Designing a minibinder for a stress-response A/B barrel domain-containing protein

The target, from Hyphomicrobiales, has this sequence: MQHMAVFNLRYAPESSEEASFIKTIEYLGTLQGVKNYKVWRQTGAQADFAFAISMEFETVADFRSYMLNEDHLNFAYDKWYPHIRNSMDINLEEMTDKEVGRP

The starting binder, 94 residues long, reads: GERLTMSMPPLAVEVDGEQLVAIVTFDYDEDDLSDITAIADVTDEDGNVTTLDLTNDPNLVADYDDDDDDDLQVFLVLLEAADGSEPTIRALLQ

Structure prediction before any mutation:
């Protein structure tokens, strides 16, 4: 399954605070069960969120373990939320080939 | 003002001996915090998701520090057990 968060920061674009935050959230990619961790910059002029992170988990159980992991929760409270102006979590399950009509 | 969305960090909630994970998302006007909507996605141990509208739930408590100039908002969420026992979890966000 895919977990994404789209977000805006409390800092001006191209600020040192922005750069520092983007570097700091690399930590999330080191957490147990996290696969294919990526940080994204929005390129659409009309989009509501300037940044995104994405990560993958092999199972729902791995995702639940990540969500409840003390290191993840401490990071979220200490290093993520104080810098976020607004955000949205997006959790996705890949549709099967049968569901989308692939041979 | 601008409408903002904020997804909170996950909360562990225990109901009838089952541990659930709740992600509460607030939608609000940055200039009028009395008009808040709150939606929770609650995931059970099998991965089933139930979506709850908590906006008018009397067990929902949203509290924040209005005298802080740094724009940080703190929401407290109390989820009370269905049998009326003490709330099993509170969310504090600073």
């Amino acid at each position: 399954m895919q977990h994404m968060a789209v977000f805006n920061l409390r800092y001006a674009p191209e600020s040192s605070e922005e750069a520092s935050f983007i570097k700091t959230i690399e930590y999330l990619g080191t957490l147990q069960g996290v696969k294919n961790y990526k940080v994204w910059r929005q390129t659409g002029a009309q989009a509501d969120f300037a940044f995104a992170i994405s990560m993958e988990f092999e199972t729902v159980a791995d995702f639940r373990s990540y969500m409840l992991n003390e290191d993840h929760l401490n990071f979220a409270y200490d290093k993520w939320y104080p810098h976020i102006r607004n955000s949205m979590d997006i959790n996705l399950e890949e549709m099967t080939d049968k569901e989308v009509g692939r041979p | 003002g601008e409408r903002l969305t904020m997804s909170m960090p996950p909360l562990a909630v225990e109901v009838d001996g089952e541990q659930l994970v709740a992600i509460v998302t607030f939608d609000y006007d940055e200039d009028d915090l009395s008009d808040i909507t709150a939606i929770a996605d609650v995931t059970d141990e099998d991965g089933n998701v139930t979506t709850l509208d908590l906006t008018n739930d009397p067990n929902l408590v949203a509290d924040y520090d209005d005298d802080d100039d740094d724009d940080l908002q703190v929401f407290l969420v109390l989820l009370e057990a269905a049998d009326g026992s003490e709330p099993t979890i509170r969310a504090l966000l600073q």

The target offers a strand running from Arg85 to Asp89, a loop bearing Tyr81 and Ile84, and a helical surface that includes Arg64, Met67, Leu68 and Tyr77. The binder's first strand pairs with the target's strand, and its third lies against the helical surface.

All structures and binding effects here are computed rather than measured, and may be mistaken. Each round alters the parent sequence, the best design so far. Mutated residues always belong to the binder, and the partners they touch to the target.

We begin with Thr5→His and Ile23→Ser. Thr5 pairs its backbone with Ser87 and leans on Met88, while Ile23 rests against Met67. Can the binder spare these side chains?

Result: The pair is predicted to be tolerated, with no gain, so the parent sequence stays. The variant cannot be placed reliably, which leaves its contacts unknown.

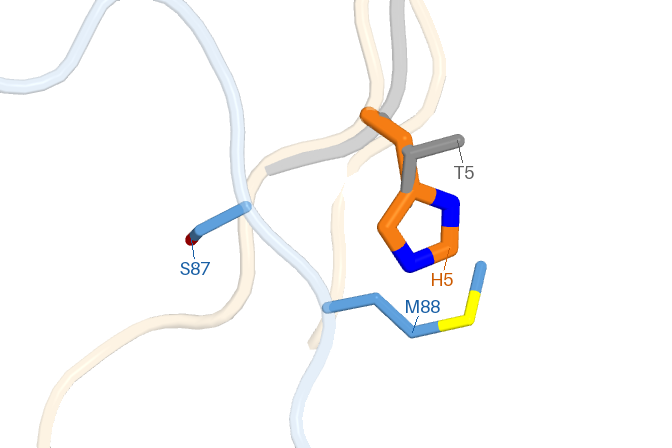
Thr5→His beside target Ser87 and Met88, with the old side chain gray, the new one orange and target residues blue. Only one of the repeated predictions is pictured each time, with dashes for its possible hydrogen bonds; a bond that most other predictions lack is treated as absent in the text.

Glu30 forms a salt bridge with Arg85, Leu72 grazes Arg10 and Pro82, and the backbone of Gln73 hydrogen-bonds to Tyr81. What do Glu30→Gly, Leu72→Ser and Gln73→Met do?

Result: This variant comes out behind in the prediction, its position uncertain. Glycine cannot form the salt bridge, a possible cost, but any of the mutations could be responsible.

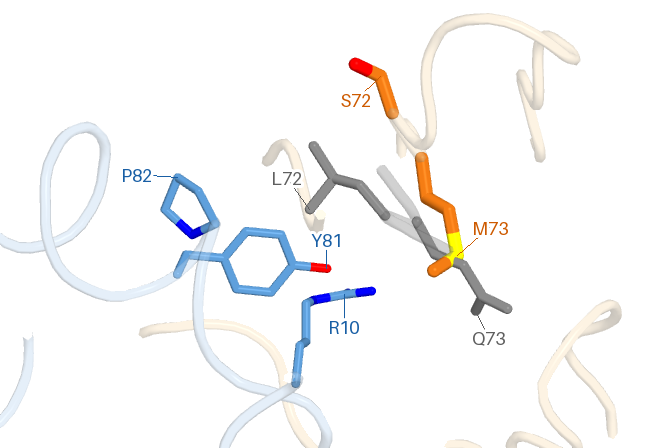
Gln73→Met and Leu72→Ser, laid onto the parent's pose, with target Arg10, Tyr81 and Pro82.

In the third strand, Gln19 touches Leu68 and hydrogen-bonds through its backbone to Arg64, and Val21 meets Met67 and Leu68. How do Gln19→Ile and Val21→Leu fare?

Result: They are predicted to be advantageous and enter the parent sequence. Ile19 keeps the backbone bond but leaves Leu68, while Leu21 reaches Phe63 as well as Met67 and Leu68. The longer side chain may fill this hydrophobic patch better, though the two mutations share the credit.

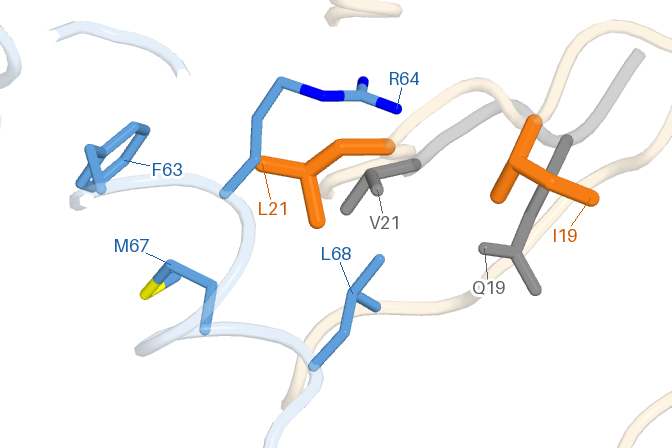
Val21→Leu and Gln19→Ile with target Phe63, Arg64, Met67 and Leu68.

Asp70 only brushes Arg10, and the backbone of Leu92 hydrogen-bonds to Tyr77. What follows from Asp70→Ser and Leu92→Met?

Result: The prediction is level, and the parent sequence stands. Neither new residue holds a lasting contact, suggesting that the old contacts add little.

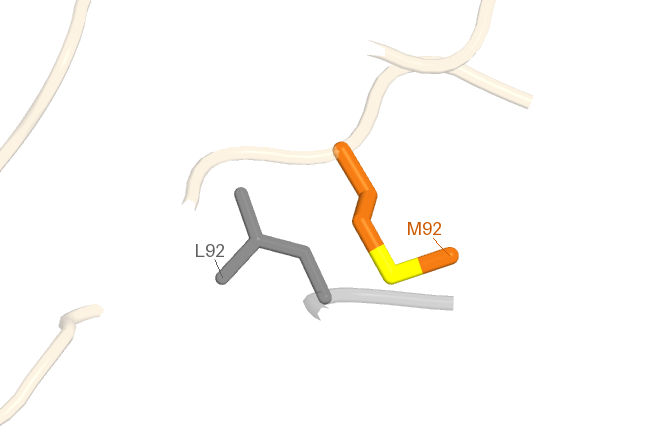
Leu92→Met, with the old binder laid onto the new pose and no target residue near enough to draw.

Ala12 sits against Leu68, while Gln73 now has no regular partner. What about Ala12→Leu with Gln73→Glu?

Result: The pair comes out behind in the prediction, with no dependable binding arrangement. Leucine may crowd Leu68, or the added negative charge may be unwelcome.

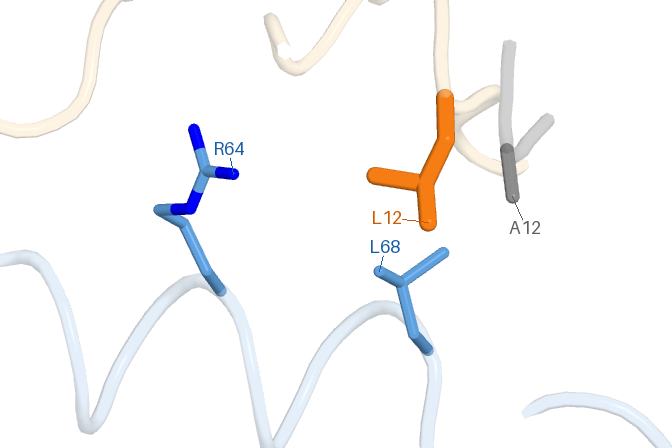
Ala12→Leu near target Arg64 and Leu68.

Ser7 pairs with Ser87, touches Met88 and Asp89, and hydrogen-bonds to the backbone of Asp89. Ala12 meets Leu68, and Gly47 skims Val60. Where do Ser7→Ala, Ala12→Phe and Gly47→Asp lead?

Result: They are predicted to be severely damaging, and the model finds no convincing placement. Alanine lacks the hydroxyl that bonds to Asp89, and position 12 again receives a bulky residue. Both are plausible causes, as is the replaced glycine.

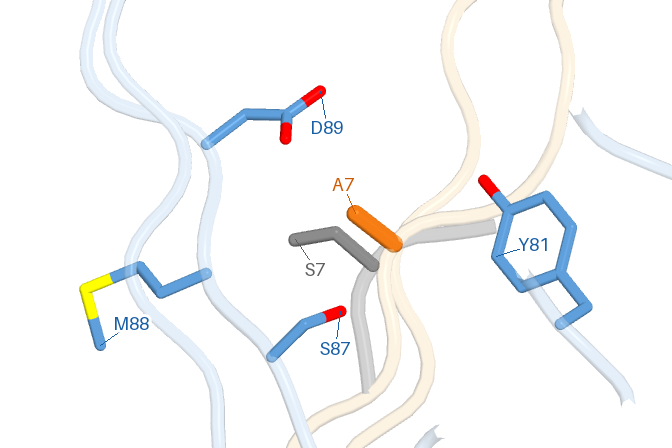
Ser7→Ala with target Tyr81, Ser87, Met88 and Asp89.

Glu2 forms a salt bridge with Arg85, and Leu4 lies on Asn86. What happens with Glu2→Asp and Leu4→Trp?

Result: The mutations are predicted to be tolerated but are not kept. Trp4 covers Arg85 and Asn86, while the shorter Asp2 loses its salt bridge, as does binder Glu30. New packing may offset the lost charge pairs.

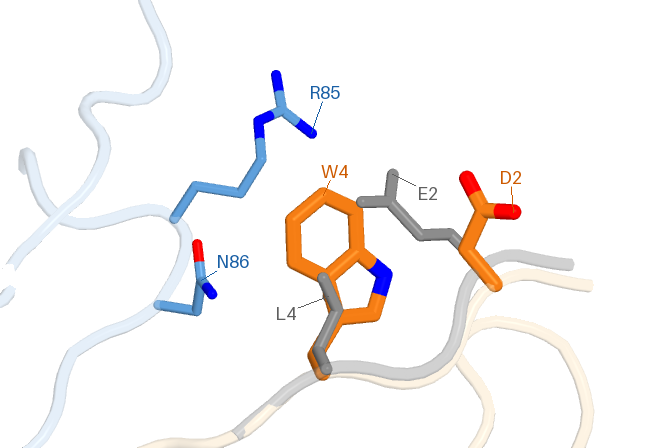
Leu4→Trp and Glu2→Asp beside target Arg85 and Asn86.

Ile36, in the fourth strand, has no persistent contact with the target. Does Ile36→Val matter?

Result: The prediction is essentially unchanged, and so is the parent sequence. Valine also stays clear of the target, and as another branched, strand-friendly residue it probably preserves the fold.

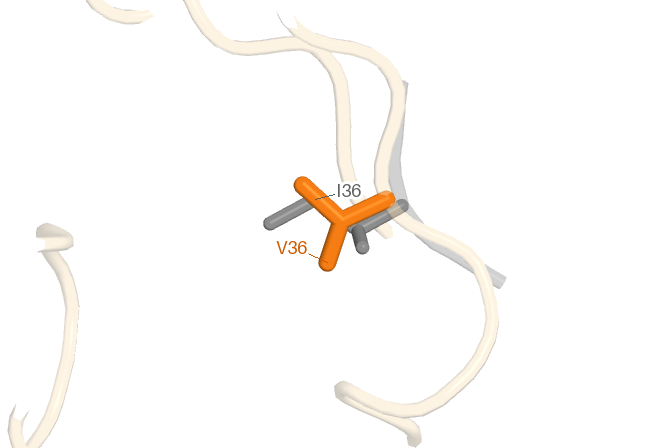
Ile36→Val, with no target residue near enough to draw.

Met6 nestles among Tyr81, Ile84 and Asn86, and Leu21 against Phe63, Met67 and Leu68. How does the interface take Met6→Lys and Leu21→Lys?

Result: The variant comes out far behind in the prediction and has no reliable pose. Burying a charge against largely nonpolar neighbors is costly, which could apply at either position.

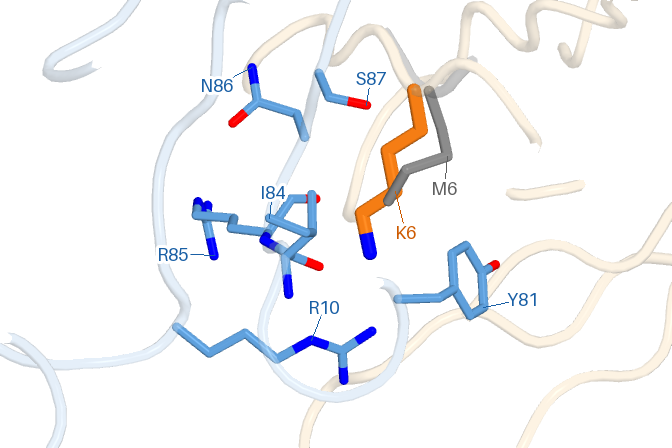
Met6→Lys, laid onto the parent's pose, with target Arg10, Tyr81, Ile84, Arg85, Asn86 and Ser87.

Now take Leu21→Asp, at that same patch, with Leu93→Trp, where the leucine touches Tyr81. What should we expect?

Result: This pair is predicted to be heavily damaging too, and its placement is unresolved. Both charges at position 21 accompany large losses, consistent with a need for a hydrophobic side chain, though neither is tested alone.

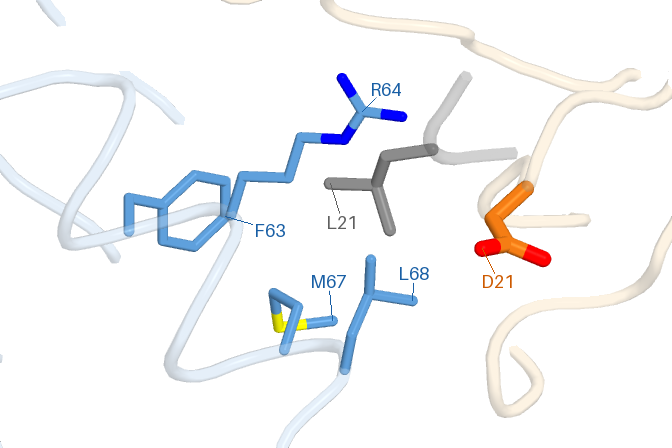
Leu21→Asp with target Phe63, Arg64, Met67 and Leu68.

Thr5 and Ser7 both pair with Ser87 and touch Met88, and Ser7 also bonds to Asp89. What do Thr5→Ile and Ser7→Thr bring?

Result: The variant comes out ahead in the prediction and becomes the parent sequence. Both residues keep the pairing, and Thr7 retains the Asp89 bond while adding another from its backbone to Ser87. Both lose Met88, binder Leu21 loses Phe63, and binder Thr43 and Asp44 lose bonds to Arg64. Side chains branched at the beta carbon favor strands, so a firmer strand may outweigh these losses.

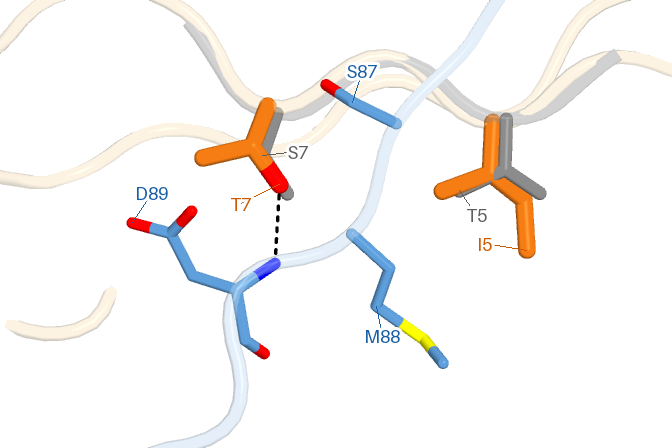
Ser7→Thr and Thr5→Ile along target Ser87, Met88 and Asp89.

Val77, in the binder's helix, keeps no regular contact with the target. What does Val77→Arg do?

Result: Alone, it is predicted to be severely damaging, leaving no trustworthy pose. Interface contacts do not explain this; perhaps the long, charged side chain disturbs the binder's own packing.

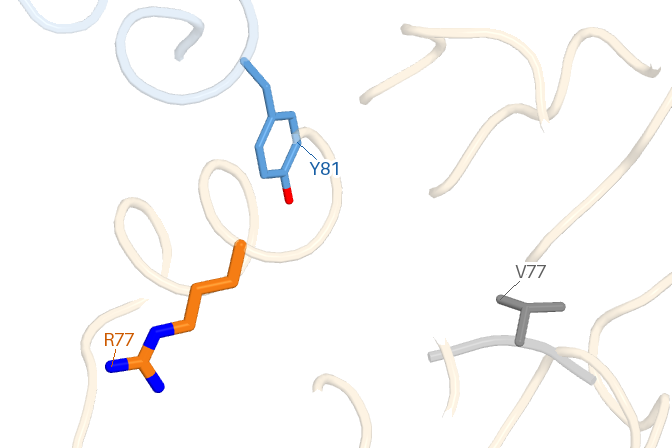
Val77→Arg, laid onto the parent's pose, with target Tyr81.

Leu92 now rests against Tyr77. How does Leu92→Tyr compare?

Result: Tyrosine is predicted to be advantageous and is carried forward. Its backbone hydrogen-bonds to Tyr81, and the backbone of binder Pro10 gains a bond to Tyr77. Since both bonds use the binder's main chain, the ring may help indirectly by adjusting how the binder sits.

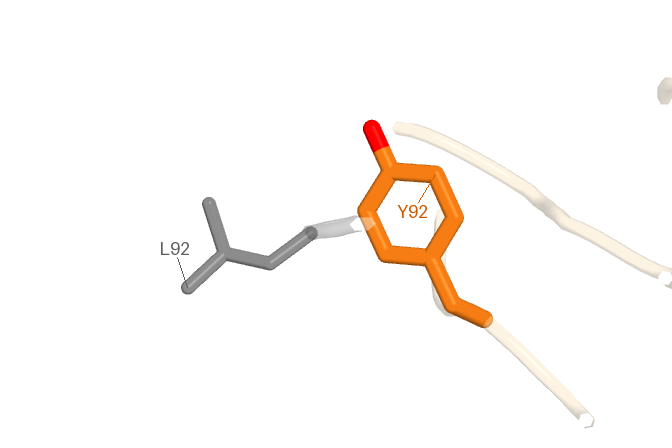
Leu92→Tyr, with the old binder laid onto the new pose and no target residue near enough to draw.

Asp44 lightly touches Arg64, and the backbone of Gln94 hydrogen-bonds to Arg10 and Tyr81. What comes of Asp44→Thr and Gln94→Tyr?

Result: The pair falls far behind in the prediction. Thr44 still grazes Arg64, but Tyr94 holds no partner, and the bonds from binder Pro10 and Tyr92 disappear. A disturbed chain end may be the cause, although removing a negative charge near Arg64 could contribute.

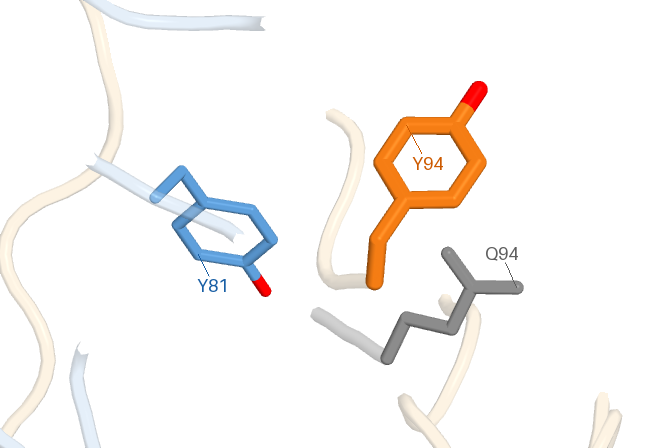
Gln94→Tyr with target Tyr81.

Ile19 hydrogen-bonds through its backbone to Arg64. What if Ile19→Gln restores the starting residue?

Result: The reversal comes out behind in the prediction. Gln19 keeps that bond, but the more distant bonds from binder Pro10 and Tyr92 are lost. In this parent, isoleucine may help by steadying the strand.

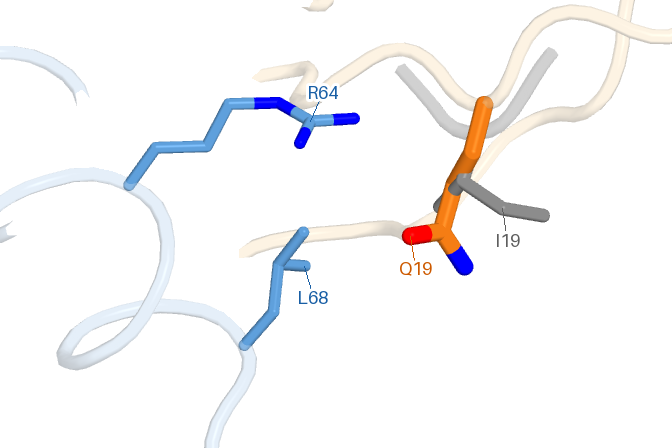
Ile19→Gln beside target Arg64 and Leu68.

Neither Asp69 nor Glu80 has a consistent partner, and Ile19 still bonds to Arg64. How does Ile19→Gln fare alongside Asp69→Leu and Glu80→Ala?

Result: Together they are predicted to be advantageous, and all three are kept. Gln19 retains its bond, while Leu69 and Ala80 form no lasting contacts. Binder Leu4 gains Arg85, Thr7 gains a backbone bond to Tyr81, and Ala12 regains Leu68; binder Met8, Pro9 and Pro10 lose contacts with Tyr81, Ala76 and Tyr77, respectively. Since Ile19→Gln alone is unfavorable, the gain appears to depend on one or both of the other mutations, perhaps by easing repulsion within a very acidic binder.

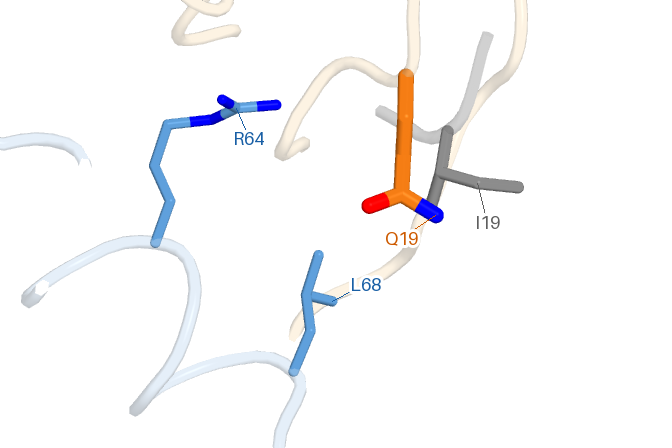
Ile19→Gln with target Arg64 and Leu68.

This last variant is the best overall, far ahead of the start in the prediction and with a confidently modelled interface. It carries Thr5→Ile, Ser7→Thr, Val21→Leu, Asp69→Leu, Glu80→Ala and Leu92→Tyr.

Its sequence is: GERLIMTMPPLAVEVDGEQLLAIVTFDYDEDDLSDITAIADVTDEDGNVTTLDLTNDPNLVADYDDDDLDDLQVFLVLLAAADGSEPTIRAYLQ

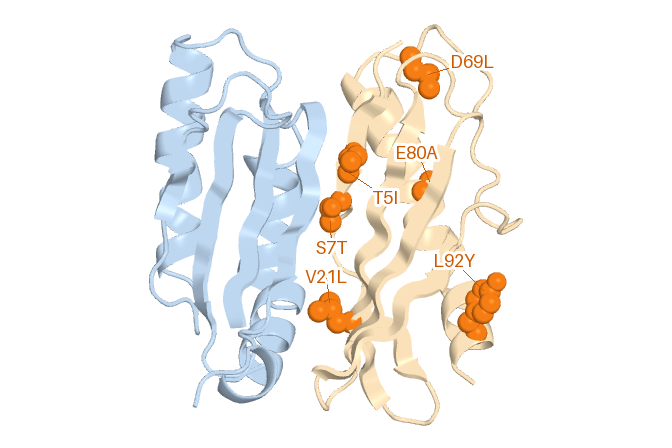
The final complex, target pale blue and binder pale orange, with side chains that differ from the start as orange spheres.

So what does this target want? The predictions favor a binder strand paired with target Ser87, with branched residues at binder positions 5 and 7 and a hydroxyl at 7 for the backbone of target Asp89. They favor hydrophobic side chains at binder position 6, against target Tyr81 and Ile84, and at 21, against target Phe63, Met67 and Leu68. In the final model, binder Pro9, Pro10, Phe75 and Leu79 add nonpolar contacts around target Met67, Tyr77 and Tyr81, while binder Glu2, Glu30 and Asp71 form salt bridges with target Arg85. Tyrosine is preferred to leucine at binder position 92.

The predictions argue against arginine at binder position 77 and, less firmly because those mutations came in groups, against charge at 6 or 21, bulk at 12, and changing Asp44 and Gln94 together.